# Side-chain requirements of a minibinder for ferrous iron transport protein A

The target was ferrous iron transport protein A from an Omnitrophica bacterium, or possibly one domain of it: MRFRFRGNPVKNTCDNILPLAKLKVGQKGVVAYLQTANRQRLQKIMAMGILPGKTITLLQKFPSYVFQVGLSQFAVDRELAEAIILQDVDRIN

The starting design was an 86-residue minibinder: SLEAFNVAAFLRQLDGNKELSLQFVQAYMEFFESKDKEKRRRAREKMEELAEELEASVKDERNKRLLEHFFEHIEELIEEREAEEQ

Computed backbone of the complex, before any changes:
């Protein structure tokens, strides 16, 4: 398992790499990759047009995660919002 | 496959070597789609080698951290697949 020799577990402290669930309302980022082993969840996310390279803006966190992709808005649960890994969260402005 | 598209689309966004990226996607597909245990073992070893080369080819510091985060995810998927085969 050579991947495990790449670093310590604390490298998730980068503010530019966050799951959608951890954005603040009003923040936006670019989808890096979809982080889930659940094929059905992966299919749902992709069917919504949420693909690597798309820009997402978080609009609401309660009672559900509401976000915008292009002209469309979607409401999802926390598990789905945790699977969408964003990059460039502070750089799109 | 959807999983392979996810990987390919991610790597395409980085400033790493594109030929190494394509080879990584190919090894990824072989590991998760092949029914031959020895082909999967070789594919895992190939992914490990390519991961080192890909990281070396990426120069942007933010992309390096993103790639490390991604490889931790891939390692988890590999471990889950190997556990299911017991």
């Amino acid at each position: 398992m050579r991947f495990r020799f790449r670093g310590n577990p604390v490298k998730n402290t980068c503010d530019n790499i966050l799951p959608l669930a951890k954005l603040k309302v009003g923040q936006k980022g670019v989808v890096a990759y979809l982080q889930t082993a659940n094929r059905q969840r992966l299919q749902k996310i992709m069917a919504m047009g949420i693909l690597p390279g798309k820009t997402i803006t978080l609009l609401q966190k309660f009672p559900s995660y509401v976000f915008q992709v292009g002209l469309s808005q979607f409401a999802v649960d926390r598990e789905l919002a945790e699977a969408i890994i964003l990059q460039d969260v502070d750089r799109i402005n | 496959s959807l999983e392979a598209f996810n990987v390919a689309a991610f790597l395409r966004q980085l400033d790493g070597n594109k030929e190494l990226s394509l080879q990584f996607v190919q090894a990824y597909m072989e590991f998760f789609e092949s029914k031959d245990k020895e082909k999967r073992r070789r594919a895992r070893e190939k992914m490990e080698e390519l991961a080192e080369e890909l990281e070396a080819s990426v120069k942007d510091e933010r992309n390096k951290r993103l790639l490390e985060h991604f490889f931790e995810h891939i390692e988890e998927l590999i471990e889950e697949r190997e556990a299911e085969e017991q």

In the starting complex, binder helix 1 lay across the target's A32 to L34 strand, P52, and the helix bearing R39, L42 and M46. Binder helix 4 ran past the target's I17, Q87 and Y33 to A37, and joined helix 3 in meeting the target's N-terminal loop.

The structures and binding outcomes were all predicted in silico, with a model scoring each interface, and none was measured. Each mutant was made from, and compared with, the best design so far, called the template.

## Helix 4 and the middle of helix 1

The first mutant combined E68R and E82D and was predicted to bind far more weakly. Neither helix 4 glutamate had made a steady contact with the target, yet the mutant could not be placed with confidence. Charge reversal at 68 may have disfavored the approach to the basic N-terminal loop, but the edits were not separated and the contacts offered no explanation.

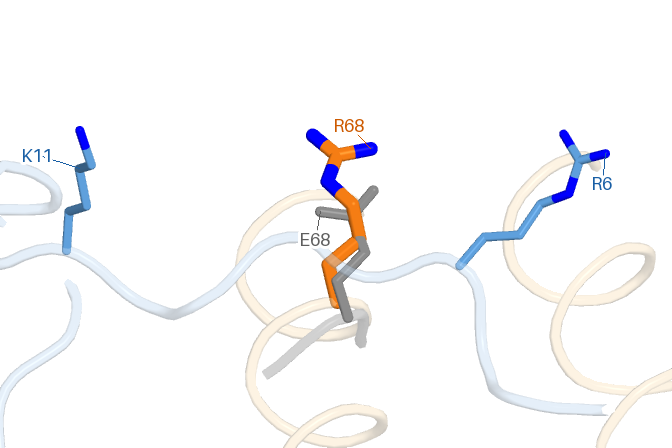
E68R near target R6 and K11, with the old side chain in gray, the new one in orange and target residues in blue. The close-ups each come from a single predicted structure, whose polar contacts are dashed; the discussion ignores those that don't recur across predictions.

F5Y with N6L, both in helix 1, was predicted to impair binding. Binder F5 had only grazed target M46 and L51, whereas Y5 packed against M46. L6 kept the asparagine's packing on target L34 and M46 and added P52, but could not form its hydrogen bond to the L34 backbone. Binder Q13 and H69 also lost backbone hydrogen bonds, although Q13 found another at target G53. The added packing may not have repaid these polar losses.

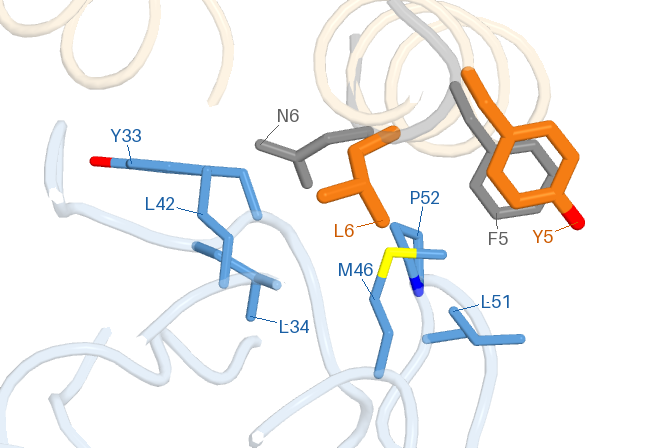
N6L and F5Y with target Y33, L34, L42, M46, L51 and P52.

For F10D, predicted binding was much weaker. The helix 1 phenylalanine had rested on target A32 and Y33, and the mutant had no reliable binding geometry. Burying a carboxylate against this largely nonpolar patch would probably be costly.

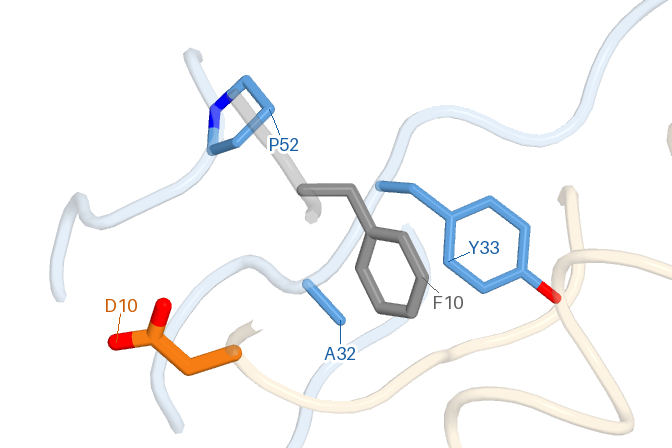
F10D, overlaid on the template's pose, with target A32, Y33 and P52.

The helix 4 pair R65Q and E75K gave a far poorer predicted binder. R65 had packed on target C14 and E75 on target F3, and without them the model settled on no convincing complex. Both edits altered charge, and the loss could not be assigned to either.

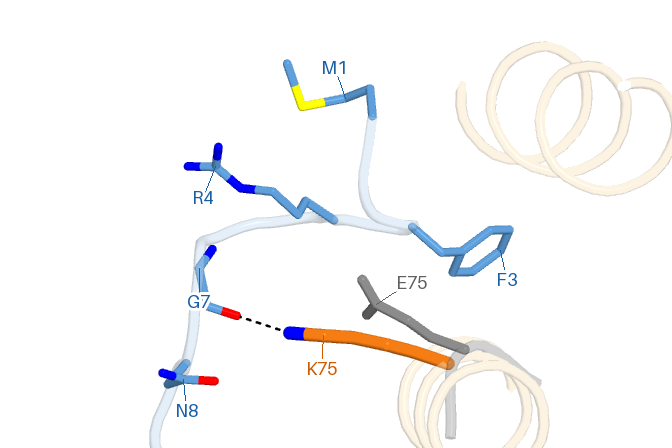
E75K with target M1, F3, R4, G7 and N8.

## Flanking contacts of helices 1 and 4

R62K, in helix 4, was inferior by the score. The arginine had packed against target R91 despite their like charges, while the lysine formed a salt bridge with target D88, and binder F5 gained packing on M46. These apparently favorable changes did not explain the result.

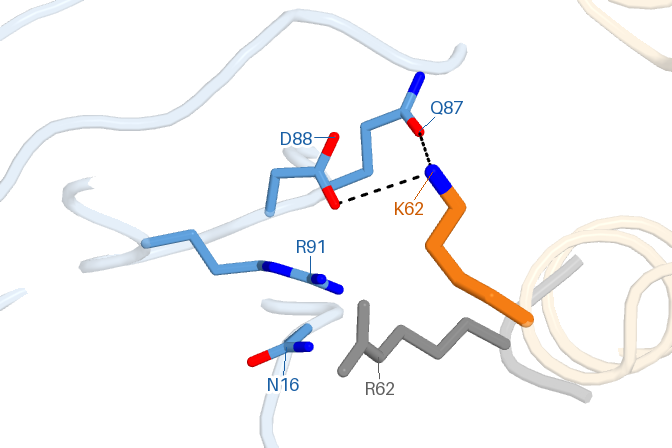
R62K with target N16, Q87, D88 and R91.

E75G was predicted to impair binding severely. It removed the side chain that had lain against target F3, and the placement of the binder became uncertain. Glycine also destabilizes helices, so the cause could have been lost packing, lost charge or a looser helix 4.

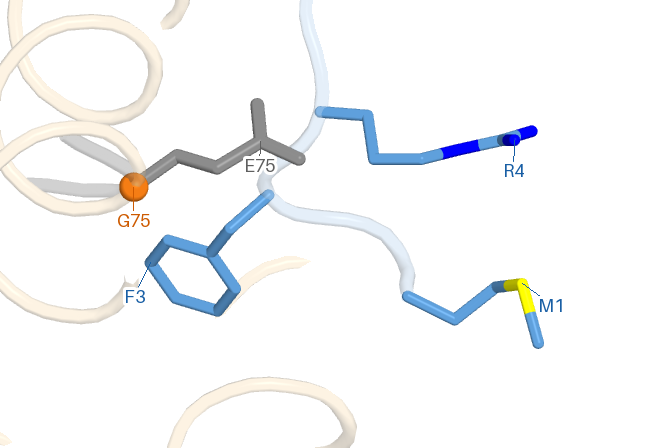
E75G with target M1, F3 and R4.

A mutant carrying Q13Y and E75G was likewise predicted to bind much more weakly, with no dependable pose. In helix 1, Q13 had packed on target P52 and hydrogen-bonded to Q87 and the backbone of V31 and A32. Tyrosine would be unlikely to reproduce that network, but E75G alone had already caused a large loss, so the effect of Q13Y remained unknown.

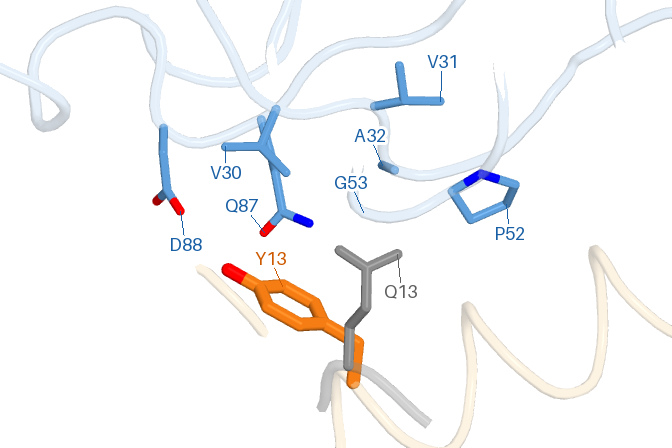
Q13Y, overlaid on the template's pose, with target V30, V31, A32, P52, G53, Q87 and D88.

## Contacts around target R39 and Y33

With E3R, near the start of helix 1, predicted binding was weaker. The glutamate had formed a salt bridge with target R39 and packed on L42. The arginine gave up both for a hydrogen bond to the target's A37 backbone. Some packing was gained elsewhere, but replacing an ion pair with like charges probably outweighed it.

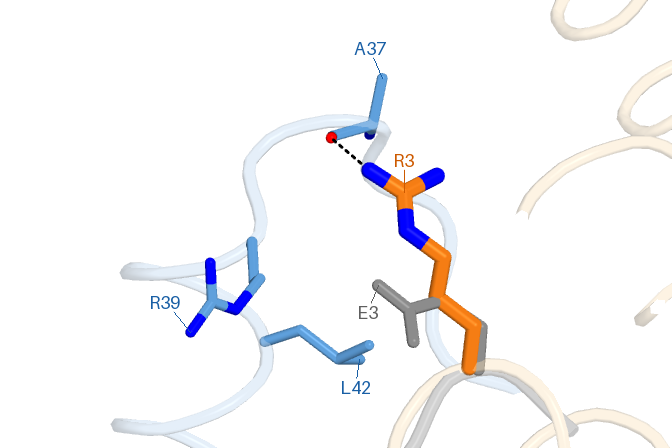
E3R with target A37, R39 and L42.

F10I was far inferior by the score. No trustworthy complex emerged once isoleucine replaced the ring on target A32 and Y33. Hydrophobicity alone was evidently insufficient in this template, which suggested that fit with the surrounding side chains mattered.

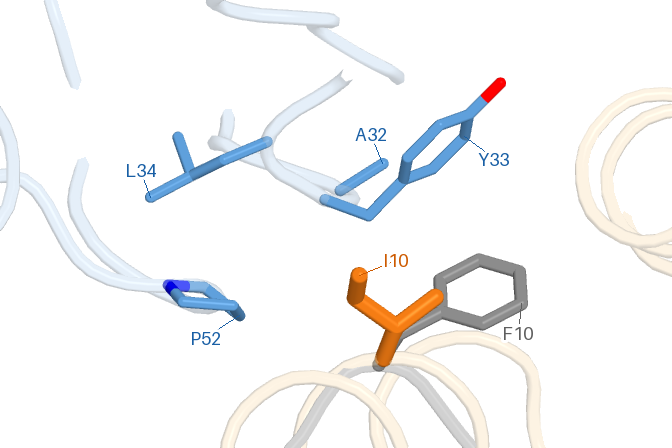
F10I, overlaid on the template's pose, with target A32, Y33, L34 and P52.

Together, E3D and H69E were predicted to weaken binding greatly, and the binder's position was left unresolved. Aspartate kept the charge opposite target R39 but shortened its reach. In helix 4, glutamate replaced a histidine that had packed on target I17 and hydrogen-bonded to N12 and Y33. Losing that ring was a plausible cause, though it was not tested alone.

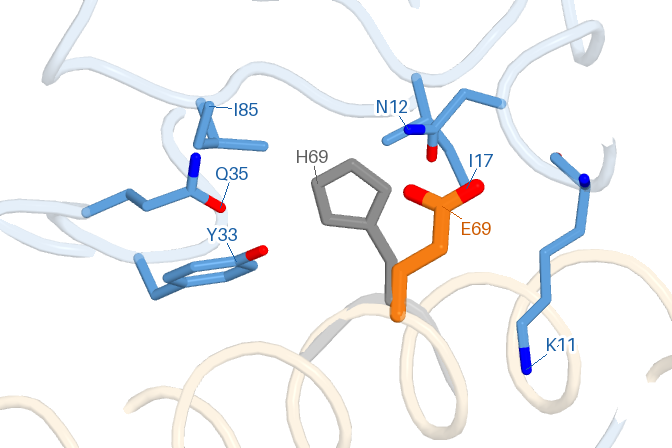
H69E, overlaid on the template's pose, with target K11, N12, I17, Y33, Q35 and I85.

The combination of E3M and E48D made a poorer predicted binder, again without a secure placement. Methionine could not form the salt bridge to target R39, and aspartate shortened a helix 3 side chain that had packed on target R2 and F3. This mutant did not distinguish their contributions.

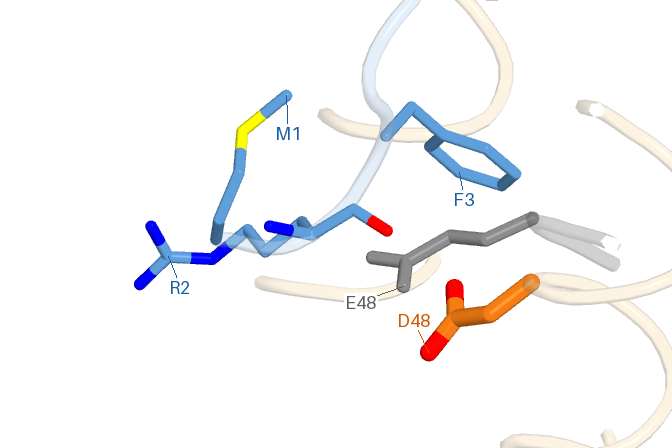
E48D with target M1, R2 and F3.

## The end of helix 4 and the target's central strands

E82V left predicted binding essentially unchanged. Neither glutamate nor valine touched the target steadily from this end of helix 4. Binder A51, I74 and E75 lost their packing on target F3, while F71 and E75 picked up target F5, suggesting that the loop could offer either ring. The edit was not retained.

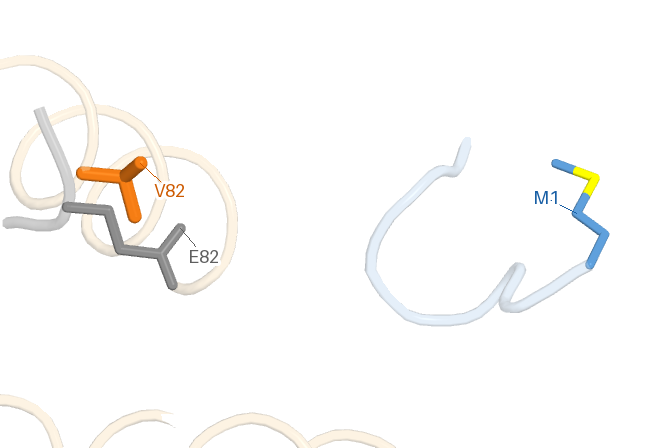
E82V with target M1.

The N6H mutant was predicted to bind more tightly and became the template. Histidine preserved the hydrogen bond to the target's L34 backbone and the packing on L34 and M46, and extended that packing to Y33 and P52. Binder Q13 also gained a hydrogen bond to the target's G53 backbone, and H69 packed on Y33. The imidazole seemed to combine the polar bonding of asparagine with the wider coverage seen for leucine.

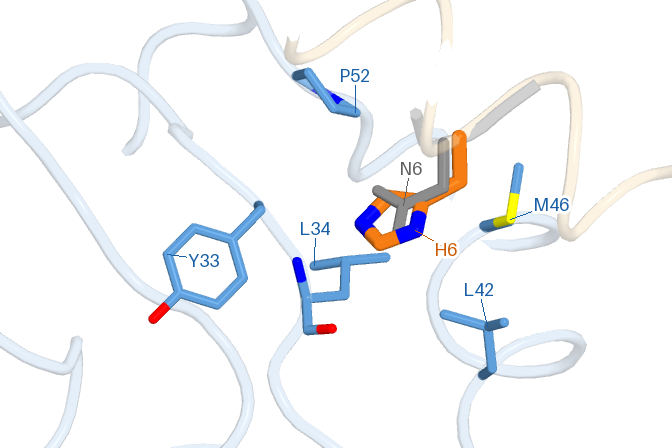
N6H with target Y33, L34, L42, M46 and P52.

On this new template, L66Q was predicted to bind far more weakly. The helix 4 leucine had packed on target I17 and Q87, and the mutant yielded no well-defined complex. A polar amide was probably ill suited to covering the I17 side chain.

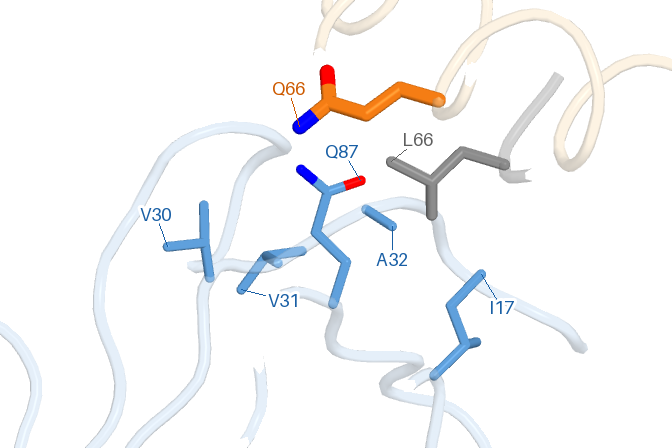
L66Q with target I17, V30, V31, A32 and Q87.

## The target's N-terminal loop and the surface around Y33

E72A was predicted to improve binding and was carried forward with N6H. The helix 4 glutamate had made no lasting target contact, whereas alanine packed on target G7 and N8. Binder H69 gained a hydrogen bond to the N8 backbone and E76 packed on target P9, although H69 lost its packing on Y33 and binder E52 its salt bridge to R2. The small side chain may have let the loop lie closer to the helix.

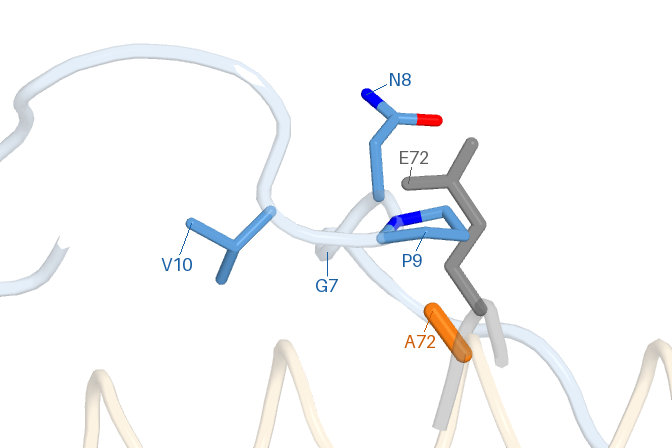
E72A with target G7, N8, P9 and V10.

F10V with L66V was superior by the score, and both edits entered the template. Binder V10 packed on target Y33 and P52 instead of A32 and Y33, while V66 kept the contacts with I17 and Q87. Binder L2, Q13 and R44 gained packing on target L42, G53 and R2, respectively. The losses were binder H6 against L42, the R65 salt bridge to D15 and the H69 bond to N8.

Two smaller nonpolar residues may have let helices 1 and 4 settle together on the target. Neither edit could be credited alone, and the contrast with F10I might have reflected side-chain size, the accompanying L66V or the changed template.

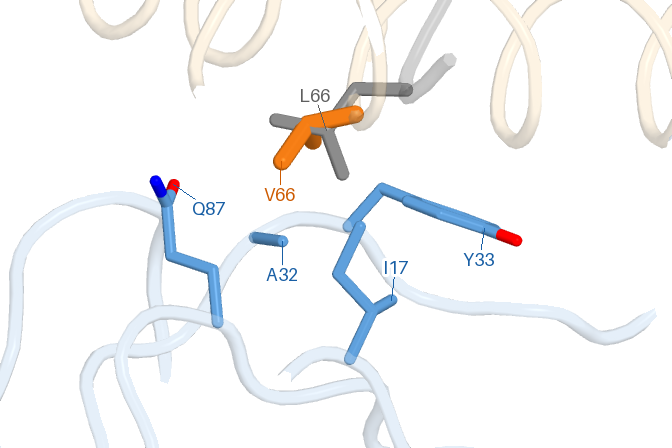
L66V with target I17, A32, Y33 and Q87.

E48D, now made alone, gave about the same predicted binding and was not kept. The glutamate had packed on target F3, whereas aspartate merely brushed target R6, and binder R44 lost its packing on R2. These contacts appeared dispensable. That pointed to E3M as the likelier liability in the earlier pair, although the templates differed.

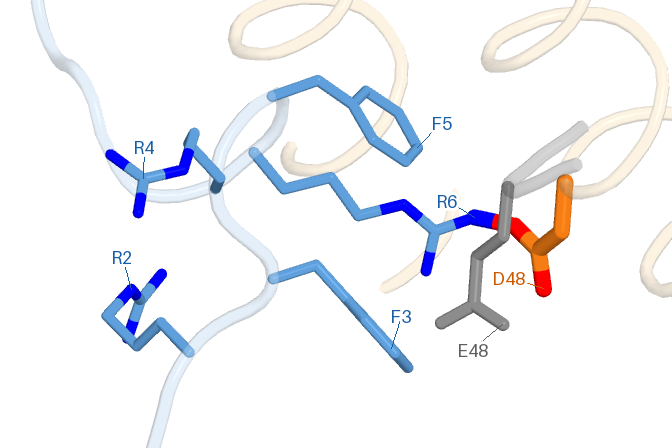
E48D with target R2, F3, R4, F5 and R6.

## The interface as a whole

The best design carried N6H, F10V, L66V and E72A. It had a confidently modelled interface and was predicted to bind far more tightly than the starting design: SLEAFHVAAVLRQLDGNKELSLQFVQAYMEFFESKDKEKRRRAREKMEELAEELEASVKDERNKRVLEHFFAHIEELIEEREAEEQ

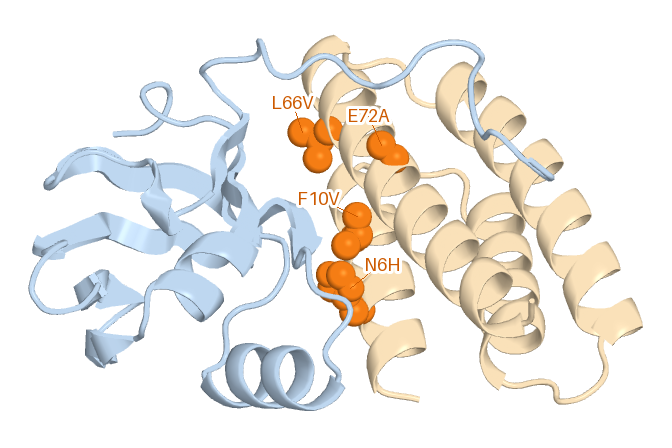
The whole final complex, with the target in pale blue, the binder in pale orange and the side chains that differ from the start as orange spheres.

Around target Y33, the predictions favored close packing with well-placed hydrogen bonds. Binder position 6 did best with histidine, which could both bond to the L34 backbone and cover M46. Positions 10 and 66 favored nonpolar residues, best as a pair of valines, while aspartate or isoleucine at 10 and glutamine at 66 were strongly disfavored as single edits. Binder H69, F70 and H73 also lay against Y33, though their individual importance was not established.

At the edges, the predictions favored glutamate at binder position 3 opposite target R39, arginine over lysine at 62, and alanine over glutamate at 72. The target's N-terminal loop was met by both nonpolar and acidic residues: in the final model, binder M47, A51, F71, I74 and I78 packed on target F5, E55 and E68 paired with R6, and E75 hydrogen-bonded to the F5 backbone. Positions 48 and 82 tolerated aspartate and valine, respectively. The predictions argued against glycine at 75 and arginine at 3 and, less certainly because those edits came in pairs, against positive charge at 68 or 75.